# Editing a nanobody against a RecG C-terminal domain-containing protein

A tyrosine set among leucines on a helix is the most distinctive residue of this site, which is bordered by lysines, arginines and acidic side chains. The target is an ATP-dependent DNA helicase RecG C-terminal domain-containing protein from Eubacteriales, possibly one domain of it, and the binder is a nanobody. All structures and binding effects here are computed, not measured.

Target sequence: MCEELGTGWDKIVIACEISQLPAPKIELFETSTRVTLYSELPYTNMSPEDKLRACYLHACIKQVQGEQLTNSSLRERFGIKDSSAGSISRLIKDAVRLQLIKPLDPNTAPRYMK

Starting nanobody: EVQLQASGGGLVQAGGSLRLSCAASGSIFGKYVLAWYRQSPGKERELVAKSFGGIPLYADSVKGRFTISNDAAKNTVDLQMNSLKPEDTAVYYCNAVKIRDEDDDDDDENVWGQGTQVTVSS

Predicted structure:
């Protein structure tokens, strides 16, 4: 995903993260491409797919920046409080189960990559 | 439980193209992570392409040659395979893994279609 759109797509994803919006969606069809940009939506009202898309794209941006996804970075991305760490831990576990992200090293502080 | 059926395999010369299609028996978009895998004789099944919310993920060996796409009208996930090589010869399988809802007791639903043979001759 990040590789296919180059710097333009990366800028769109970063802009959505800065504004704490749902992550943008790109859909490839046989002869066309659709990009969807979303308006403000509270984390609790996001669908499971919306949350997972944001998680995956956050990991992609971190990889480009030479950094890793953490529970704390993802809470900041969503604009939610430290008390929501449990919800983010569950989201991360599902993203790992679906093989969208993977743990970096089980012997250090939890960190994740694309 | 959704059921998947892969089709479109066949024999093609190197440099040729094929289009695989994975038809689903029920609603799949937004609910499942969809994928194409392949398995050559004597090797483990390997990921070829994955589609999540319209986000394509590809194995390095197929990037730039294969394209995964959704067809909502046909309820299919398609794999366009271009610039085929003999090493692409394998049985291709489509796969759907359910996106977990917090309260869903069926969180581990993982469905496989029957394979379709792709053979690329020199």
């Amino acid at each position: 995903m990040c590789e296919e759109l180059g710097t333009g797509w990366d800028k769109i994803v970063i802009a959505c993260e800065i504004s704490q919006l749902p992550a943008p969606k790109i859909e490839l069809f046989e002869t066309s491409t659709r990009v969807t940009l979303y308006s403000e939506l509270p984390y609790t009202n996001m669908s499971p797919e919306d949350k997972l898309r944001a998680c995956y794209l956050h990991a992609c941006i971190k990889q480009v920046q030479g950094e890793q996804l953490t529970n704390s970075s993802l809470r900041e991305r969503f604009g939610i409080k430290d008390s929501s760490a449990g919800s983010i831990s569950r989201l991360i576990k599902d993203a790992v189960r679906l093989q969208l992200i993977k743990p970096l090293d089980p012997n250090t502080a939890p960190r994740y990559m694309k | 439980e959704v059921q998947l059926q892969a089709s479109g395999g066949g024999l093609v010369q190197a440099g040729g193209s094929l289009r695989l299609s994975c038809a689903a028996s029920g609603s799949i978009f937004g609910k499942y992570v969809l994928a194409w895998y392949r398995q050559s004789p004597g090797k483990e099944r390997e990921l070829v392409a994955k589609s999540f919310g319209g986000i394509p993920l590809y194995a390095d060996s197929v990037k730039g040659r294969f394209t995964i796409s959704n067809d909502a009208a046909k309820n299919t996930v398609d794999l366009q395979m271009n610039s085929l090589k003999p090493e692409d010869t394998a049985v291709y399988y489509c796969n759907a893994v359910k996106i977990r809802d917090e309260d869903d007791d069926d969180d581990d639903e993982n469905v496989w279609g029957q394979g379709t043979q792709v053979t690329v001759s020199s």

Numbering is sequential along each chain, with no antibody scheme. Each mutant is built on and compared with the template, the best design so far.

At the start, the nanobody's CDR2 residues F52, I55 and L57 cover the target helix running from E49 to L57. Its V33, K50 and V97 meet target L98, while I99 and R100 in CDR3 reach target P48 and D94, respectively.

## L57M

The predicted effect of L57M on binding is neutral. The CDR2 methionine keeps the leucine's contact with target Y56 and adds target L100. Elsewhere, binder G53 loses its backbone hydrogen bond to target E49, and binder K63 its salt bridge to target E3, which may cancel any gain. The template stays.

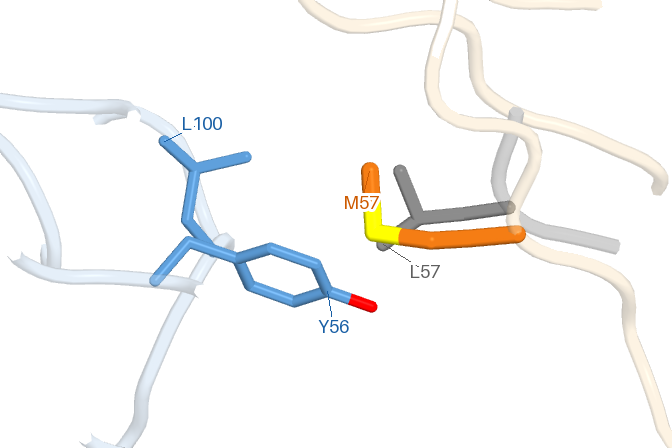
L57M beside target Y56 and L100, with the old side chain gray, the new one orange and target residues blue. These views use one predicted model apiece and draw its polar contacts as dashes; the text goes by what most predictions agree on, which may be fewer bonds.

## F52Y and L57I

If F52Y and L57I are made, binding is likely to be far poorer. The mutant cannot be placed reliably on the target. Binder F52 had rested against target E49, L52, R53 and L100, where an added hydroxyl may lack room, but the isoleucine could share the blame.

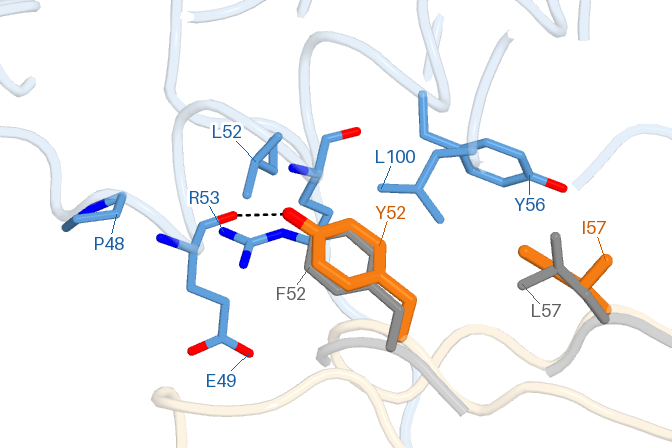
F52Y and L57I with target L52, R53, Y56 and L100.

## V33I and K50S

The binder bearing V33I and K50S is predicted to hold the target less well than the template. Its binding position is uncertain. Both original residues engage target L98, V33 through nonpolar contact and K50 through a hydrogen bond to the backbone. Serine is probably too short for that bond, and isoleucine may crowd the leucine.

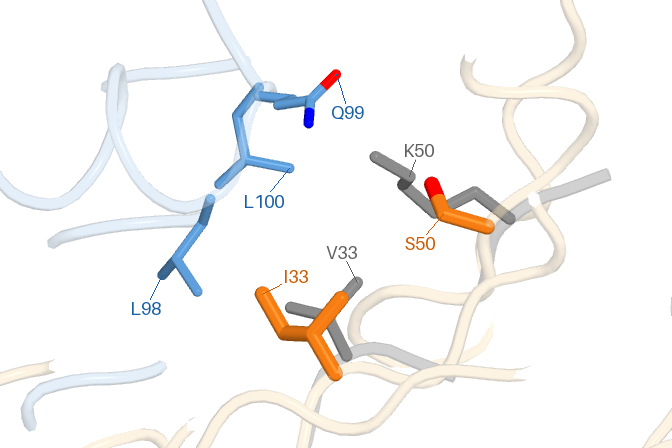
V33I and K50S near target L98, Q99 and L100.

## F52M, Y58E and I99L

For F52M, Y58E and I99L together, predicted binding moves downward. Binder M52 retains target L52, R53 and L100 but lets go of E49. Binder L99 touches target E49 but gives up P48 and L52, and binder E58 loses the tyrosine's faint contacts. The backbone bond from binder K98 to target R97 also goes. Despite gains elsewhere, the central fit appears looser.

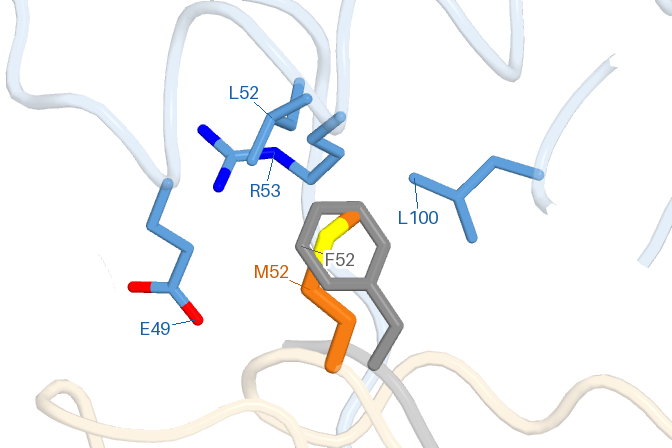
F52M with target E49, L52, R53 and L100.

## F52K and P56E

With F52K and P56E, binding is expected to be far poorer, and no dependable complex emerges. Lysine puts a charge where the ring met target L52 and L100, while glutamate replaces a proline that lay against target L28. Either could be costly, since charges pair badly with nonpolar surfaces.

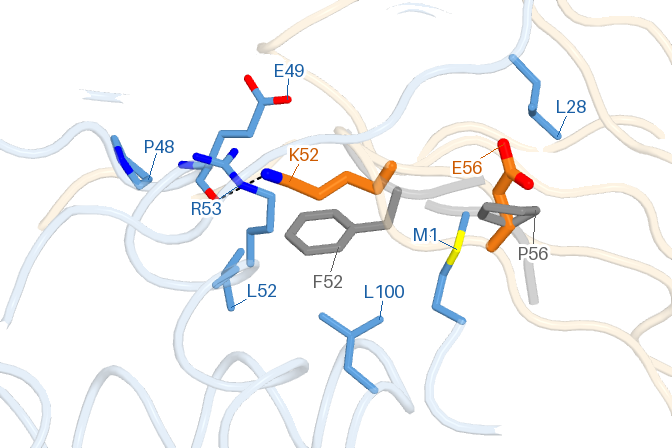
F52K and P56E with target L28, L52, R53 and L100.

## G54P, I99D and D107G

The binder bearing G54P, I99D and D107G is predicted to bind far worse than the template. Its placement is unresolved. Aspartate replaces an isoleucine that touched target P48, E49 and L52, plausibly repelling the glutamate. Proline may also distort CDR2, whereas binder D107 had no lasting contact to lose.

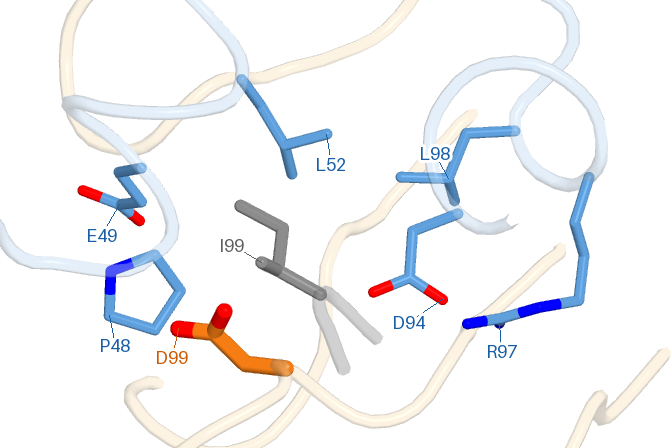
I99D among target P48, E49 and L52.

## K31R

K31R shifts predicted binding upward. Neither lysine nor arginine at this CDR1 position holds a steady contact with the target. Binder F52 trades target E49 and R53 for Y56, and binder P56 leaves target L28. These shifts do not clearly explain the gain, which may be indirect. This mutant becomes the template.

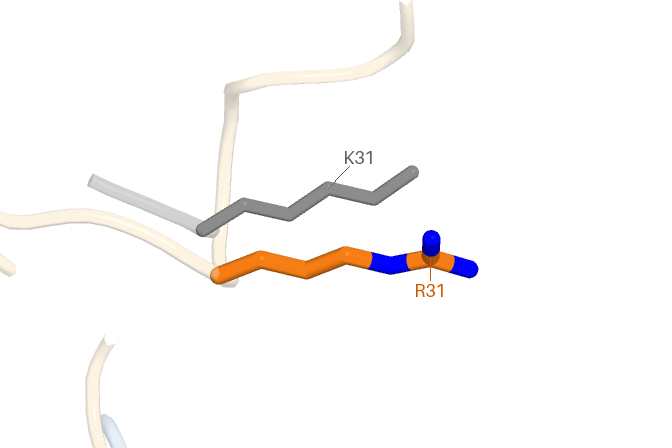
K31R, with no target residue close enough to be drawn.

## G30N

If G30N is made, binding is likely to be poorer. The CDR1 glycine only grazed target E49, whereas asparagine hydrogen-bonds to target K25. However, binder G53 and R100 lose their backbone bonds to target E49 and D94, and binder F52 slips from target Y56 back to R53. The new bond seems to come at the expense of the wider fit.

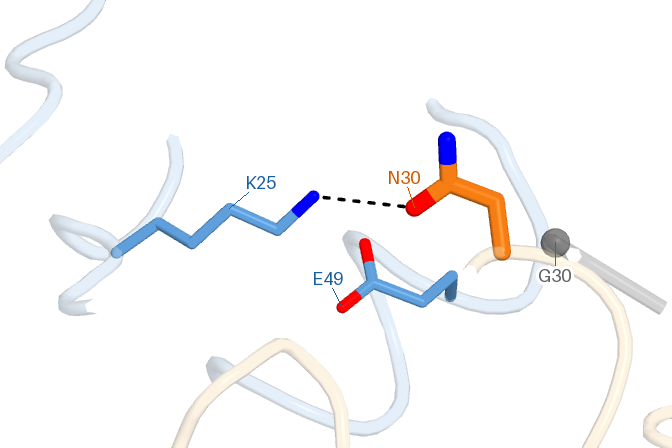
G30N near target K25 and E49.

## G53A and L57S

The binder bearing G53A and L57S is expected to bind less well than the template. Binder A53 touches target R53 but lacks the glycine's backbone bond to target E49. Serine hardly reaches target Y56, which the leucine had covered, and binder R100 loosens from target D94. Either edit could account for the decline.

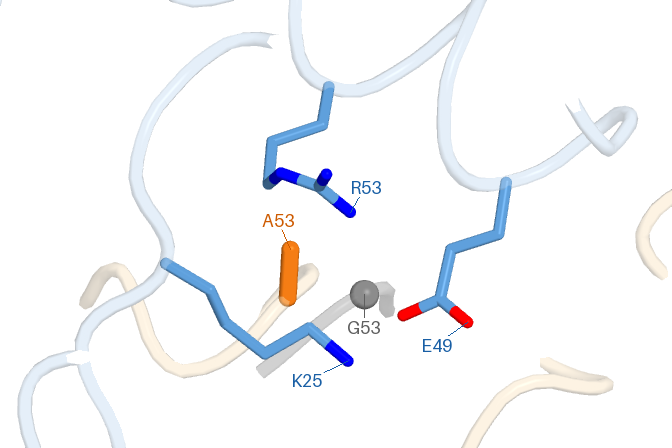
G53A near target K25, E49 and R53.

## L57I

For L57I alone, the predicted direction is downward. Isoleucine still meets target Y56, and binder F52 regains target R53, so the contacts offer no clear cause. Since methionine was tolerated on the earlier template, branching close to the backbone may be the difficulty.

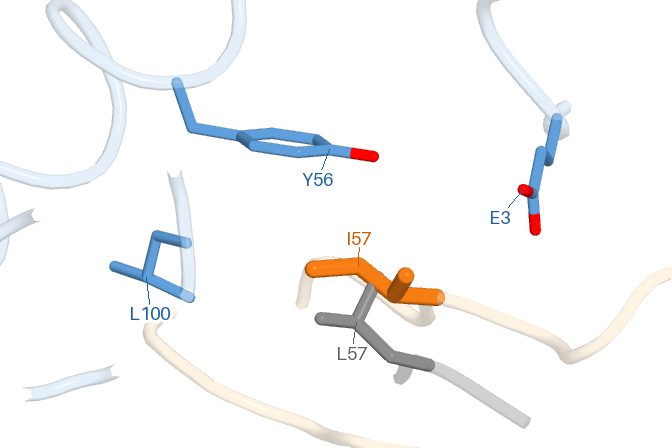
L57I with target E3, Y56 and L100.

## G54A

With G54A, binding is likely to be poorer. The CDR2 glycine skimmed target K25, I26 and E27, and alanine now presses on E27. Binder D108 gains a salt bridge to target R97, but binder F52 again exchanges target Y56 for R53. Even a methyl group may be enough to displace this loop.

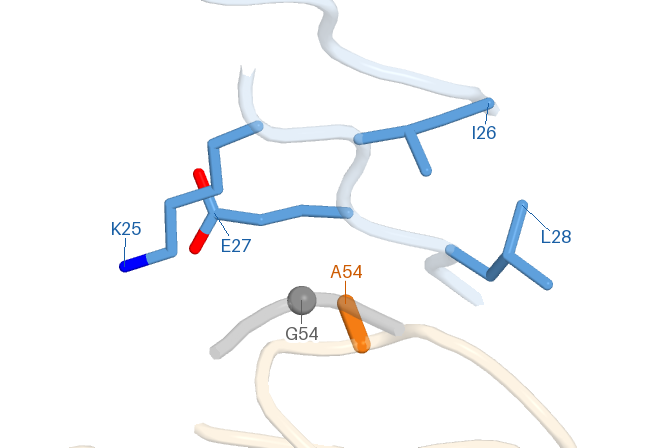
G54A beside target K25, I26, E27 and L28.

## G53M and I55W

The binder bearing G53M and I55W is predicted to bind far worse than the template. No trustworthy arrangement is found. Both edits add bulk to CDR2, where G53 bonded to target E49 and I55 fitted against target R53, Y56 and L57. Crowding is a plausible cause.

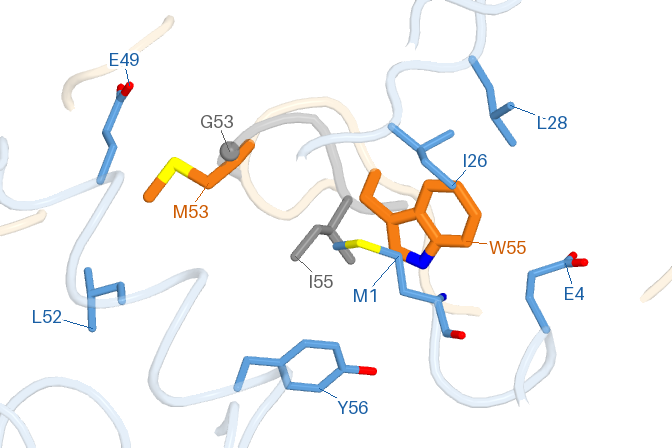
I55W and G53M with target I26, L28, E49, L52 and Y56.

## G53W

G53W on its own sends predicted binding sharply downward. The model again fails to settle on a complex. Alanine, methionine and tryptophan at this position all appear in weaker mutants, suggesting that the backbone's approach to target E49 leaves little room for a side chain, although only tryptophan is tested alone.

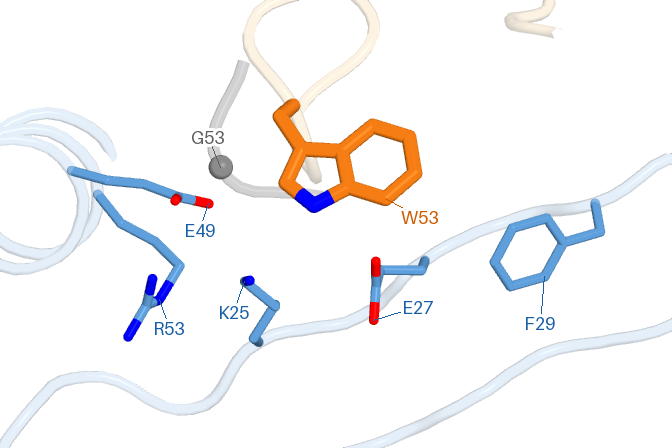
G53W near target K25, E27, E49 and R53.

## F52V and I99W

If F52V and I99W are made, binding is likely to be far poorer. Binder V52 touches target L98 and L100 but abandons L52 and Y56. Binder W99 keeps target P48 and L52 and swaps E49 for L98. The backbone bonds from binder G53 and R100 to target E49 and D94 disappear. Shrinking one nonpolar residue while enlarging the other apparently unseats both loops.

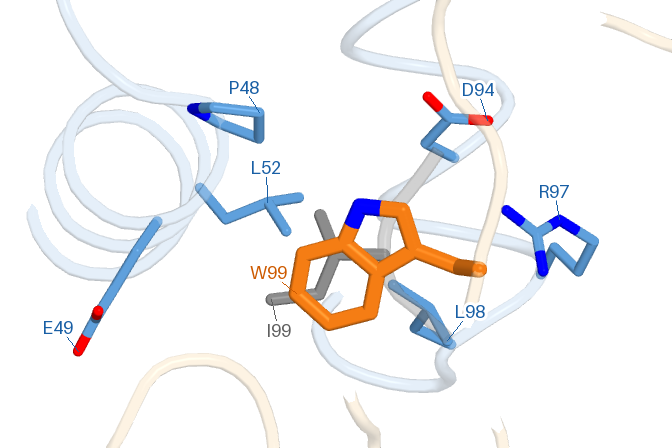
I99W with target P48, E49, L52 and L98.

## V97A, K98R and R100W

The binder bearing V97A, K98R and R100W is predicted to hold the target better than the template. Binder R100 had formed a salt bridge with target D94, but sat near the like charges of target K93 and R97. Tryptophan keeps the backbone bond to D94 and spreads over target S87, R90, L91 and D94.

Binder R98 preserves the backbone bond to target R97, binder A97 largely withdraws from target L98, and binder D101 gains target P48. Less repulsion and a broader contact could explain the gain, though no edit is isolated. All three enter the template.

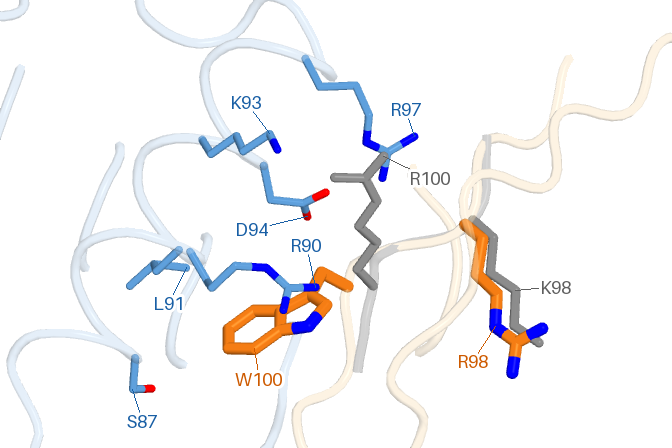
R100W and K98R with target S87, R90, L91, K93, D94 and R97.

## E102D and D107N

E102D with D107N leaves predicted binding about level. The shorter CDR3 acid keeps the salt bridge to target K51 and the hydrogen bond to target S87, while binder position 107 stays marginal to target R97. Binder W100 moves from target L91 to K93 and R97, and binder D106 pairs with target R90, without evident benefit. Neither edit is retained.

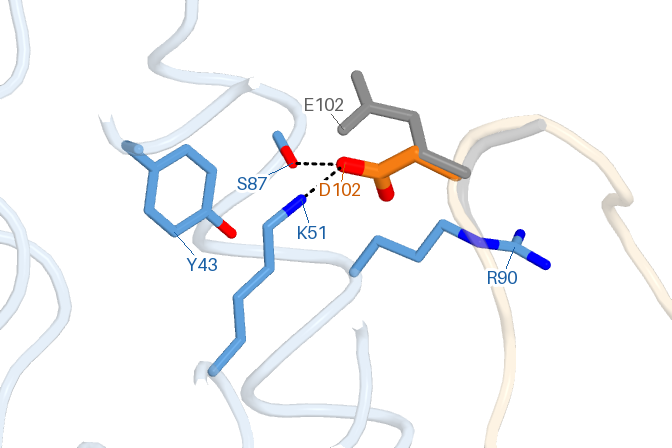
E102D with target Y43, K51, S87 and R90.

## P56N and E102D

With P56N and E102D, binding is likely to be better. The proline only brushed target M1, and asparagine makes no persistent contact. Binder D102 keeps target K51 but loses S87. Binder G30 gains a backbone bond to target E49, and binder W100 again shifts to target K93 and R97. Because E102D brought no gain in its previous pairing, P56N may be responsible, perhaps by relaxing CDR2, but it is never tested alone. Both edits join the template.

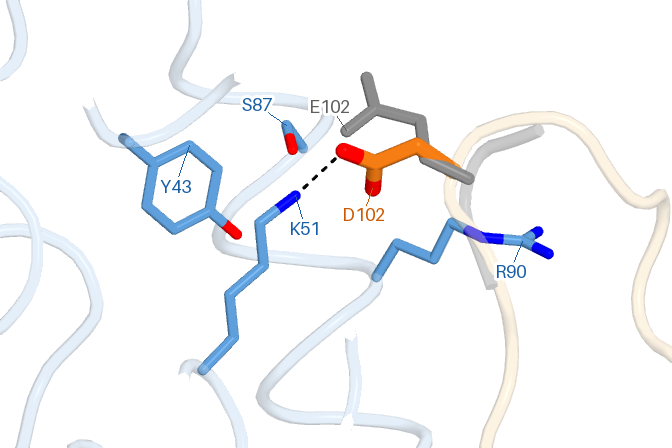
E102D near target Y43, K51, S87 and R90.

## G30K and Y32K

The binder bearing G30K and Y32K is expected to bind far worse than the template. Binder K32 forms a salt bridge with target E49, where the tyrosine had no stable contact, but K30 loses the glycine's backbone bond to that residue. In CDR3, D101 and D104 lose their backbone bonds to target R90, and D102 parts from target K51. The new ion pair seems unable to offset these losses.

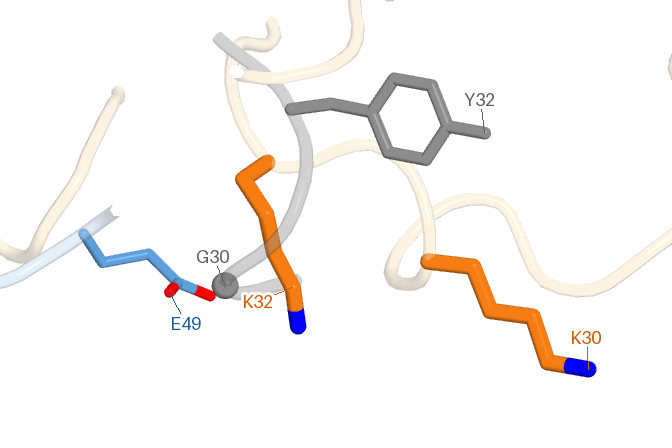
Y32K and G30K beside target E49.

## The resulting design

The best design carries K31R, P56N, V97A, K98R, R100W and E102D. It is predicted to bind far better than the starting nanobody, with a confidently modelled interface.

Final sequence: EVQLQASGGGLVQAGGSLRLSCAASGSIFGRYVLAWYRQSPGKERELVAKSFGGINLYADSVKGRFTISNDAAKNTVDLQMNSLKPEDTAVYYCNAARIWDDDDDDDDENVWGQGTQVTVSS

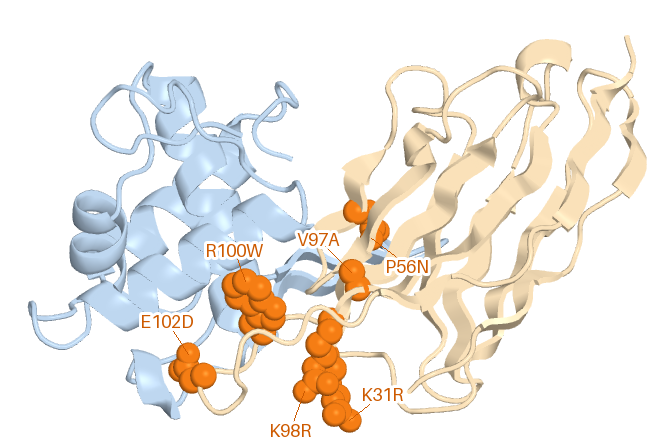
The whole final complex, with the target pale blue, the binder pale orange and side chains that differ from the start as orange spheres.

## What the target wants from a binder

The predictions favor a closely fitted nonpolar center. Binder F52 covers target L52, Y56 and L100, binder I55 and L57 flank target Y56, and binder I99 meets target P48, E49 and L52. Every mutant altering F52 or I99 is predicted to be weaker, although each carries other edits. At binder position 57, leucine or methionine is preferred to isoleucine.

Around this center, the predictions favor glycine at binder positions 30, 53 and 54, with G30 and G53 bonding through their backbones to target E49. Binder V33 and K50 hold target L98, and binder R98 makes a backbone bond to target R97. Arginine at binder position 31 helps without a steady contact of its own.

On the target's basic flank, the favored design lays the uncharged ring of W100 against target R90, K93, D94 and R97, and surrounds it with acids. Binder D102 pairs with target K51, D106 with R90 and K93, and D108 with R97.

The predictions discourage bulk at the CDR2 glycines, charge in the nonpolar center, and new polar contacts that come at the cost of established backbone hydrogen bonds.